# Nanobody design against a DUF2849 domain-containing protein

The target is a DUF2849 domain-containing protein from Mycobacteriaceae. Its site combines an exposed β-strand, an aromatic patch on a short helix, the N-terminus and part of a second helix.

Target sequence: MSAHRIDGQLYAIANAGWKHNFRDGAEAQVVYAGKTTPMRGELISDPASVGELAHRCAESYGVKRAQTMLGLKFREPRMPTVEEFADAAAREKIAAIRFTAVH

Starting nanobody (VHH), 124 residues: DVQLVESGGGLVQPGGSLRLSCAYSGSSYSLYAADWYRQAPGKERELVAGIEVQEGGYADSTNYADSVKGRFTISRDSAKNTVYLQMNSLKPEDTAVYYCNAFFGRRKSAILYWGQGTQVTVSS

Predicted structure:
């Protein structure tokens, strides 16, 4: 499961049970290039919201890269609609974690 | 506290194999997910392979870029705290810096760790 940055926000897309550890929020850290940035992770589980996020990510990657970056297989050789992403999220129980900086 | 070290890169001939390792320490954290990315000079970073740890004894979820399917395998050994990328049938276009990206958690705490990279060069 990989991290995605959209409009300056960091997200992780998840479908395993560990996502539930973020139900009430959790402290987080991002470690990059020897720097640790404190953050807070919050669960996004509403399928419509996850679908919109996934669609935004897919648009930024392009159809070819989006399938790998999101861990999804598109049924048609085109970008899925927001509704198609939302239906997949509901069916596969896909959620997102939004990471925000702590200041 | 978590430390993460990539290793296993190097120079290899076309058709050869390498195994990359992403070893971590930090006894209070569990691995939730890990990904291998790569970036060649002048190219955008791309996801190569990912693994997500499932609950309840289910097998790990894995995914791969189309360009590496059938040649690369992501796996993990929880006893050794290591995620692996087995790379077979290597091609010159696989030349890149490979990064391990790992997501760790425990009760109400998580770490997203970006590795520093290991160079893989495929050349005759």
């Amino acid at each position: 499961m990989s991290a995605h940055r959209i409009d300056g926000q960091l997200y992780a897309i998840a479908n395993a049970g560990w996502k539930h550890n973020f139900r009430d929020g959790a402290e987080a850290q991002v470690v990059y290039a020897g720097k640790t940035t404190p953050m807070r992770g919050e669960l996004i589980s509403d399928p419509a919201s996850v679908g919109e996020l996934a669609h935004r990510c897919a648009e930024s990657y392009g159809v070819k890269r989006a399938q790998t970056m999101l861990g999804l297989k598109f049924r048609e050789p085109r970008m899925p609609t927001v509704e198609e992403f939302a239906d997949a999220a509901a069916r596969e129980k896909i959620a997102a974690i939004r990471f925000t900086a702590v200041h | 506290d978590v430390q993460l070290v990539e290793s296993g890169g190097g120079l290899v001939q076309p058709g050869g194999s390498l195994r990359l390792s992403c070893a971590y320490s930090g006894s209070s954290y569990s691995l939730y997910a890990a990904d291998w990315y790569r970036q060649a000079p002048g190219k955008e970073r791309e996801l190569v392979a990912g693994i997500e740890v499932q609950e309840g004894g289910y097998a790990d979820s894995t995914n791969y870029a189309d360009s590496v399917k059938g040649r690369f395998t992501i796996s993990r050994d929880s006893a050794k705290n290591t995620v692996y990328l087995q790379m077979n049938s290597l091609k010159p276009e696989d030349t890149a810096v490979y990064y391990c990206n790992a997501f760790f958690g425990r009760r109400k705490s998580a770490i997203l760790y970006w590795g520093q990279g290991t160079q893989v060069t495929v050349s005759s």

Numbering is sequential along each chain and follows no antibody scheme. All structures and effects on binding described here are computed, not measured.

In the starting design, binder K108, A110 and L112 in CDR3, together with framework W114, pair backbone to backbone with target E27, Q29 and V31. Binder Y32 (CDR1), E52 (CDR2) and F103 (CDR3) surround target W18. Binder framework residues E44, R45 and L47 meet the helix carrying target R65, T68 and M69. Each variant is made from the best design so far.

1. The predicted effect of Y113F on binding is positive. This CDR3 residue rests against target V31 with either ring, so the hydroxyl appears dispensable beside that nonpolar side chain. Elsewhere, binder W114 gains contact with target L10 and V30, and binder E52 with target N15, while binder N63 leaves target G71. Y113F is carried forward.

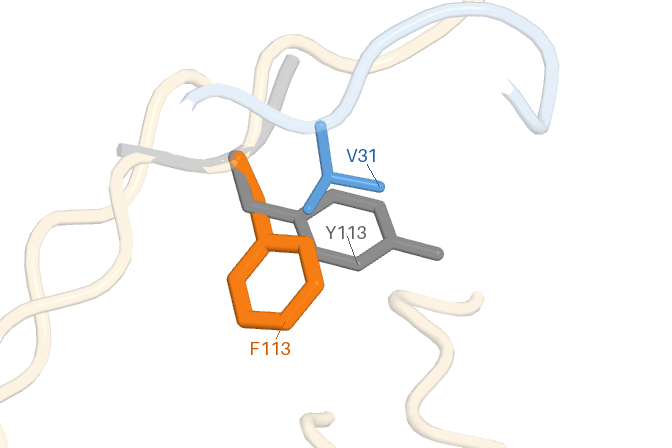
Y113F beside target V31, with the old side chain in gray, the new one in orange and the target in blue. The close-ups each come from a single predicted structure, whose polar contacts are dashed; the description keeps to bonds found in a majority of the models.

2. The variant with Y32G and L112Y is predicted to be a far worse binder than the best design so far. Binder Y32 normally lies against target W18 and F22 and hydrogen-bonds to target N21, while binder L112 meets target V30. The variant cannot be placed reliably on the target. Loss of the CDR1 ring, crowding of the paired strand, or both could be responsible.

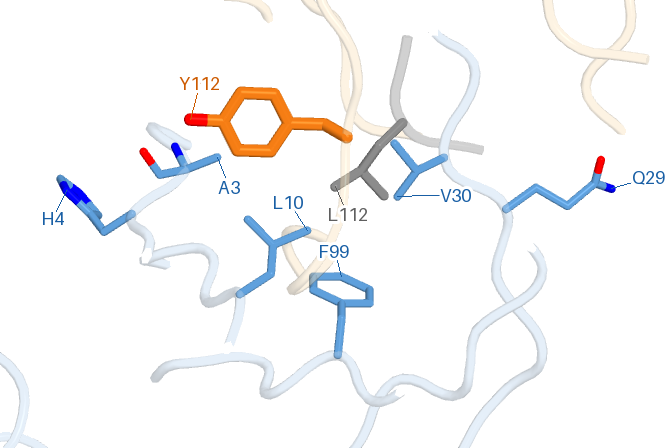
L112Y, laid onto the earlier design's pose, near target L10, Q29, V30 and F99.

3. In the E55D variant, modelled binding is about as strong as in the best design so far. This CDR2 residue touches target G17 before and after, suggesting that the contact tolerates a shorter acidic side chain. The variant is not kept.

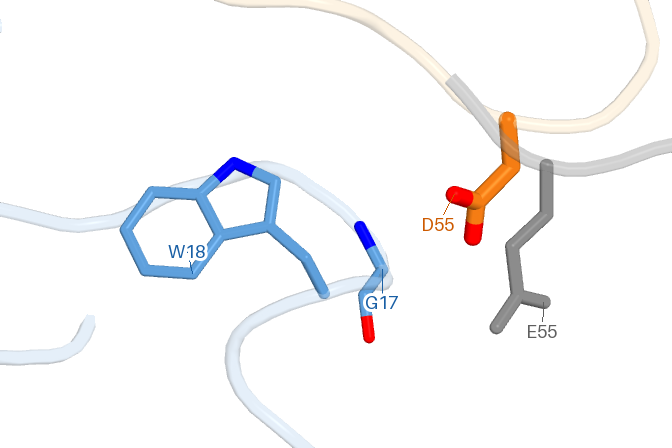
E55D beside target G17 and W18.

4. With D35Y and V53Y included, the binder is expected to underperform the best design so far. In CDR1, binder D35 hydrogen-bonds to the backbone of target S2, whereas tyrosine bonds to that of target M1. Binder position 53 in CDR2 stays peripheral. Binder E52 also gains a bond to target M1 and loses its hold on target A16. The added bulk may displace neighbouring contacts, though this variant cannot separate the two substitutions.

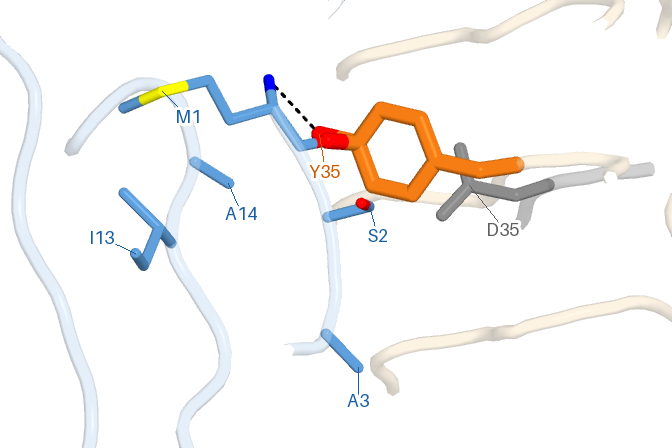
D35Y among target M1, S2, A3, I13 and A14.

5. Computationally, the binder carrying F103L binds comparably to the best design so far. Phenylalanine reaches target W18, F22 and F99, and leucine retains only target W18. New contacts, including a hydrogen bond from binder Y37 to the backbone of target A3, may compensate. An aromatic ring seems unnecessary here, but the variant is not kept.

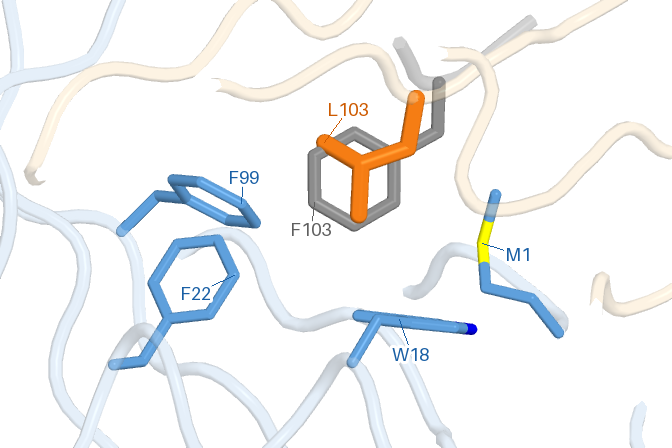
F103L with target M1, W18, F22 and F99.

6. D35I is predicted to be unfavorable for binding relative to the best design so far. Isoleucine lies against target M1 and S2, but its side chain cannot make the aspartate's hydrogen bond to the target backbone. Together with variant 4, this suggests that a small polar residue suits the target's N-terminus better than a larger, more hydrophobic one.

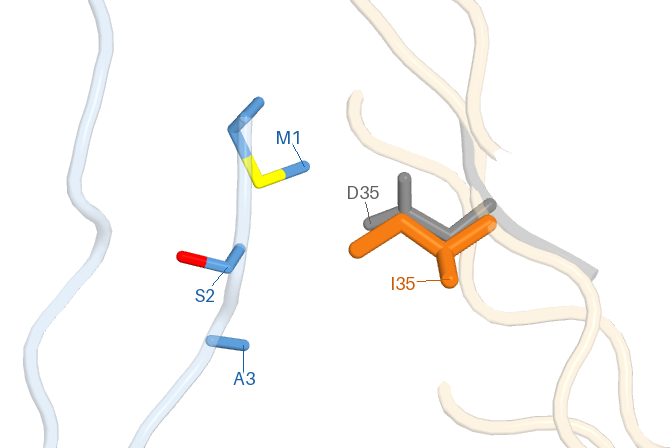
D35I beside target M1, S2 and A3.

7. The computed effect of Y32R is strongly negative against the best design so far. Arginine still touches target W18, but the backbone hydrogen bond to that residue is gone, as are the contact with target F22 and the bond to target N21. A flexible, charged chain is probably a poor replacement for a ring that offers both aromatic packing and a hydroxyl.

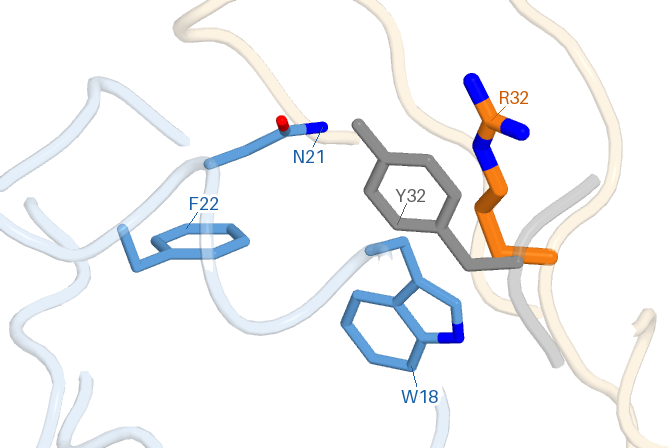
Y32R with target W18, N21 and F22.

8. The variant with F103H and I111V is modelled as a much worse binder than the best design so far. Histidine keeps target W18 and F22 but trades target F99 for M1. Binder position 111 only grazes target Q29 and V31 with either side chain. A polar ring in a hydrophobic patch is a plausible cause, although a cost from I111V cannot be excluded.

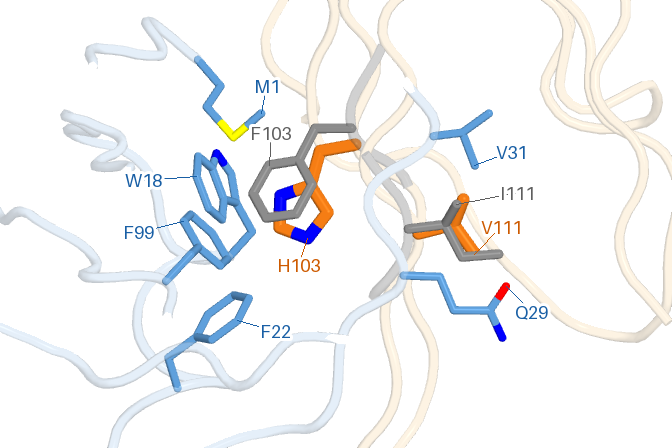
F103H and I111V with target M1, W18, F22, Q29, V31 and F99.

9. In the variant with S109Y and A110D, predicted binding is far weaker than in the best design so far. Binder S109 only brushes target E27, whereas binder A110 sits against target F22 and pairs with the backbone of target E27 and Q29. No dependable bound structure emerges. Aspartate would bring a charge close to an aromatic ring and an acidic residue, which may be costly, but the tyrosine could also contribute.

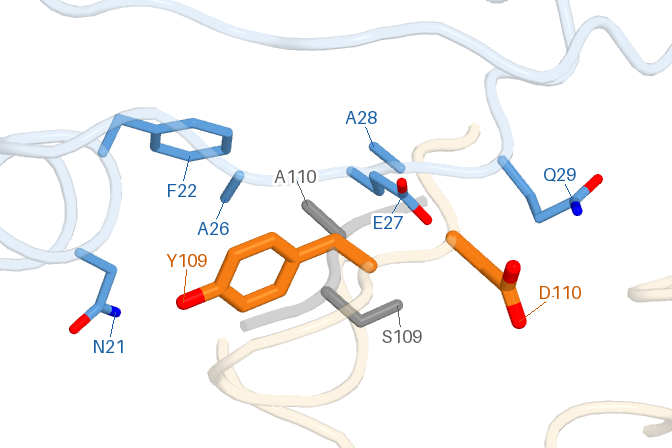
S109Y and A110D near target F22, E27, A28 and Q29.

10. With V53I included, the binder is expected to fall short of the best design so far. Both side chains make only glancing contact with target A16 and W18. Binder N63 and I111 even gain contacts, with target G71 and Q29 respectively. The contacts do not explain this result.

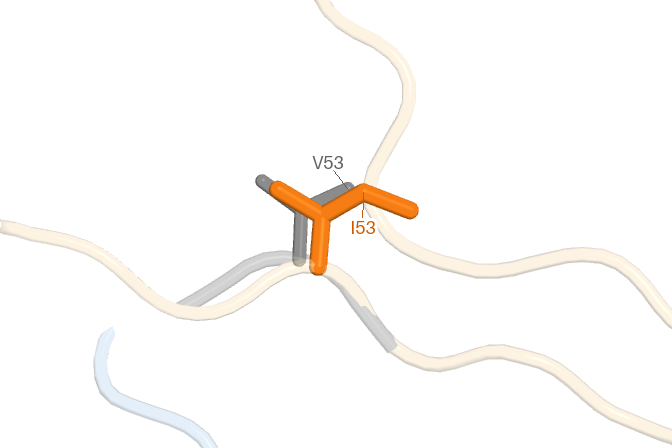
V53I, with no target residue close enough to be drawn.

11. Computationally, the binder carrying S30R and F103L performs on a par with the best design so far. Binder position 30 in CDR1 has no consistent target contact as serine or arginine. Binder L103 touches target M1 and W18, again giving up target F22 and F99 at no evident cost. Neither substitution is kept.

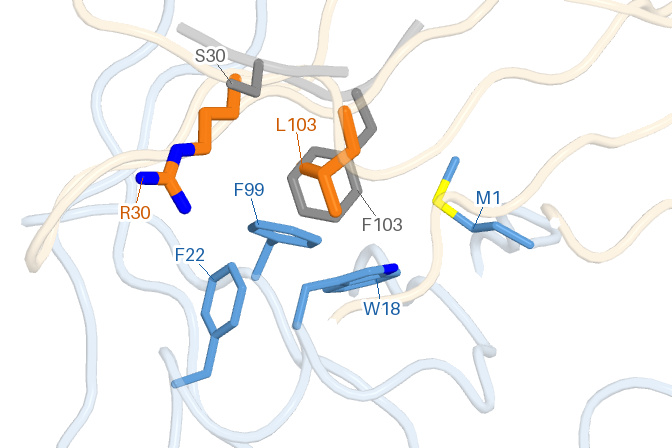
F103L and S30R, shown with target M1, W18, F22 and F99.

12. E52L with E55Q is predicted to be neutral for binding. Binder E52 hydrogen-bonds to target W18 and to the backbone of target N15 and A16. Leucine replaces these bonds with nonpolar contact against target M1, A14, A16 and W18, while binder Q55 bonds to the backbone of target W18. The gains and losses may cancel, and the best design so far is unchanged.

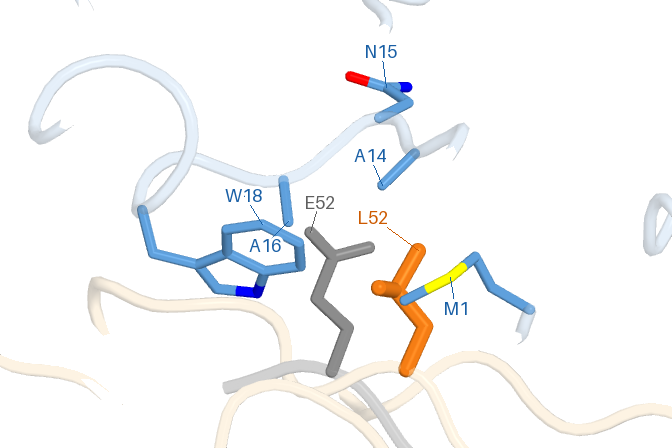
E52L among target M1, A14, N15, A16 and W18.

13. The modelled effect of E55D with F103I is positive, and both are carried forward. Binder D55 keeps the contact with target G17. Binder I103 only skims target A12 and W18, binder D35 gains target M1, and binder Y32 loses its backbone bond to target W18. Since E55D alone is neutral, the gain appears to need F103I, alone or in combination. The sparser contacts at that position do not show why.

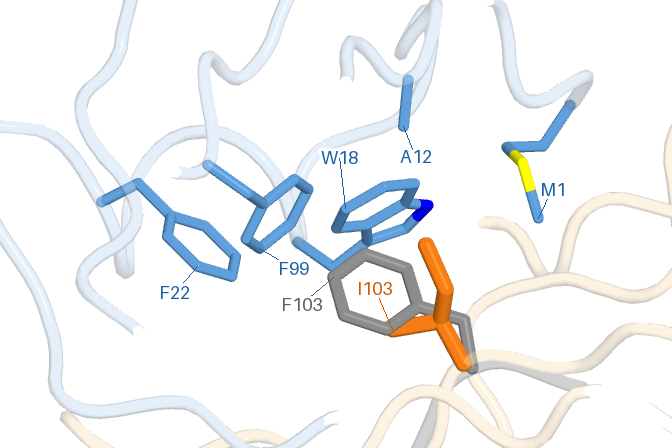
F103I with target M1, A12, W18, F22 and F99.

14. The S109K variant is predicted to be about as good a binder as the best design so far. Lysine lies along target E27, which serine hardly reaches, and binder K108 gains a hydrogen bond to the backbone of target N21. The new lysine complements the glutamate's charge but forms no salt bridge. The variant is not kept.

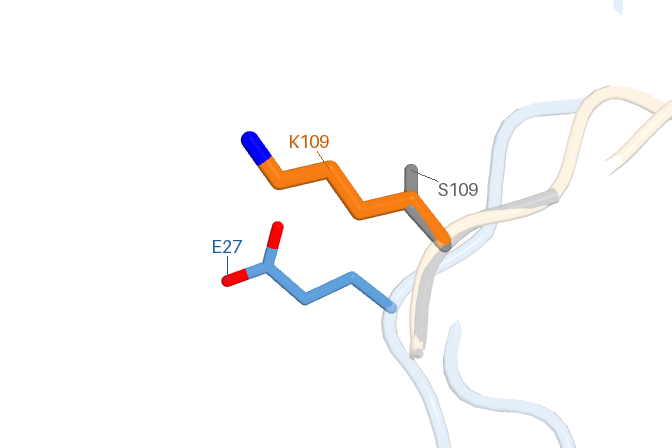
S109K beside target E27.

15. In the A110N variant, computed binding is weaker than in the best design so far. Asparagine preserves the strand pairing and the contact with target F22, and adds contact with target A28 and a hydrogen bond to the backbone of target E27. Fitting a larger polar group beside the aromatic ring may cost more than these contacts return, which would also agree with variant 9.

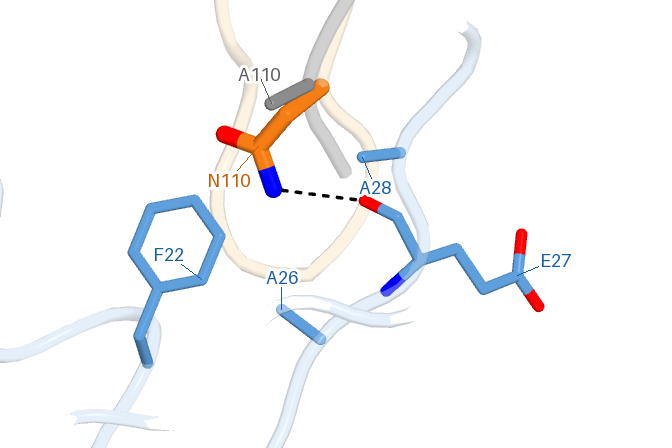
A110N with target F22, A26, E27 and A28.

16. With D55L and L112G included, the binder is expected to fall far behind the best design so far. Beforehand, binder D55 touches target G17, and binder L112 rests on target V30 and F99. The variant's position on the target is uncertain. Glycine removes a hydrophobic anchor and may loosen the paired strand, though D55L is not tested separately.

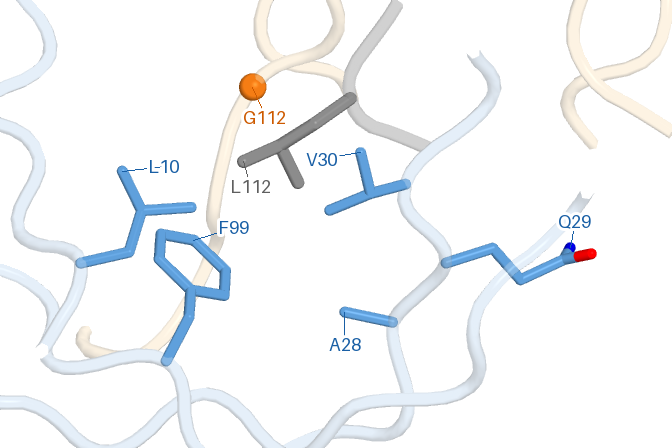
L112G, laid onto the earlier design's pose, near target L10, Q29, V30 and F99.

17. Computationally, the binder carrying I103A compares unfavorably with the best design so far. Isoleucine's light contact with target A12 and W18 gives way to a marginal one with target M1, and binder Q116 loses a hydrogen bond to the backbone of target A33. Alanine is probably too small for the space that phenylalanine, leucine and isoleucine can occupy.

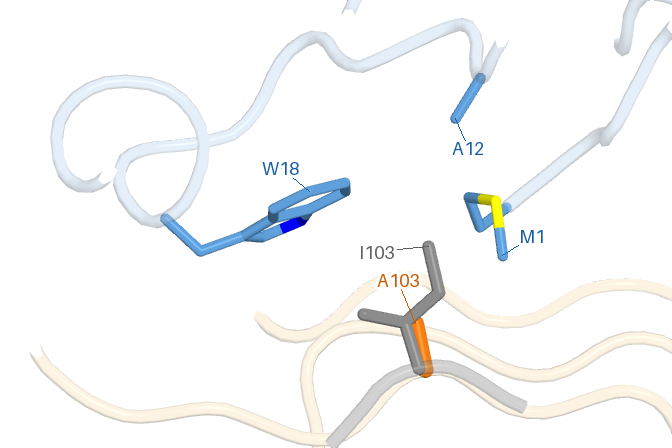
I103A with target M1, A12 and W18.

18. S109K with F113I is predicted to be favorable for binding relative to the best design so far, and both are kept. Binder K109 lies against target E27, and binder I113 keeps the contact with target V31. Binder A33 gains target W18 and binder E52 adds a hydrogen bond to target N15, while binder W114 leaves target L10 and V30. S109K alone is neutral, which points to F113I or the combination. A β-branched side chain may suit this paired strand.

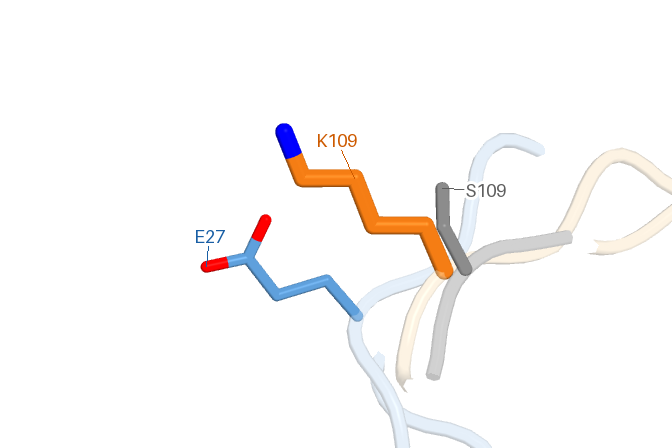
S109K next to target E27.

The best design overall is variant 18, which carries E55D, F103I, S109K and Y113I relative to the start. It is predicted to bind far better than the starting design, and its interface is modelled with confidence.

Final sequence: DVQLVESGGGLVQPGGSLRLSCAYSGSSYSLYAADWYRQAPGKERELVAGIEVQDGGYADSTNYADSVKGRFTISRDSAKNTVYLQMNSLKPEDTAVYYCNAIFGRRKKAILIWGQGTQVTVSS

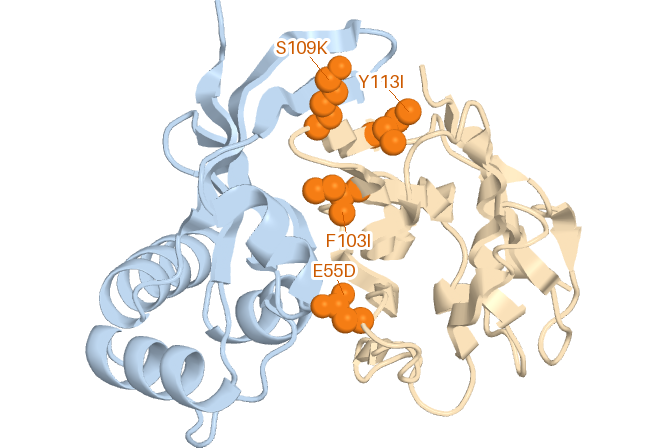
The final complex, with the target in pale blue, the binder in pale orange and the side chains that differ from the start as orange spheres.

The predictions favor a binder whose residues 108 to 114 pair with the target strand from E27 to V31. Along this stretch they favor a small alanine at binder 110 against target F22, leucine at binder 112 against target L10 and F99, and a nonpolar residue at binder 113 against target V31. The best combination tried has isoleucine there and lysine at binder 109.

Around target W18, they favor tyrosine at binder 32 and a medium or large hydrophobic residue at binder 103, best as isoleucine alongside binder D55. Binder D35 and V53 are best retained. Binder E52 supplies hydrogen bonds to the target loop, although leucine is tolerated there together with binder Q55. In the final model, binder E44, D66 and K108 form salt bridges with target R65, K73 and D24 respectively, but no variant tests them.

The predictions argue against arginine at binder 32, isoleucine at 35 or 53, alanine at 103 and asparagine at 110. Glycine at binder 32 or 112, tyrosine at 35 or 112, histidine at 103 and aspartate at 110 are also suspect, though that evidence comes only from paired substitutions.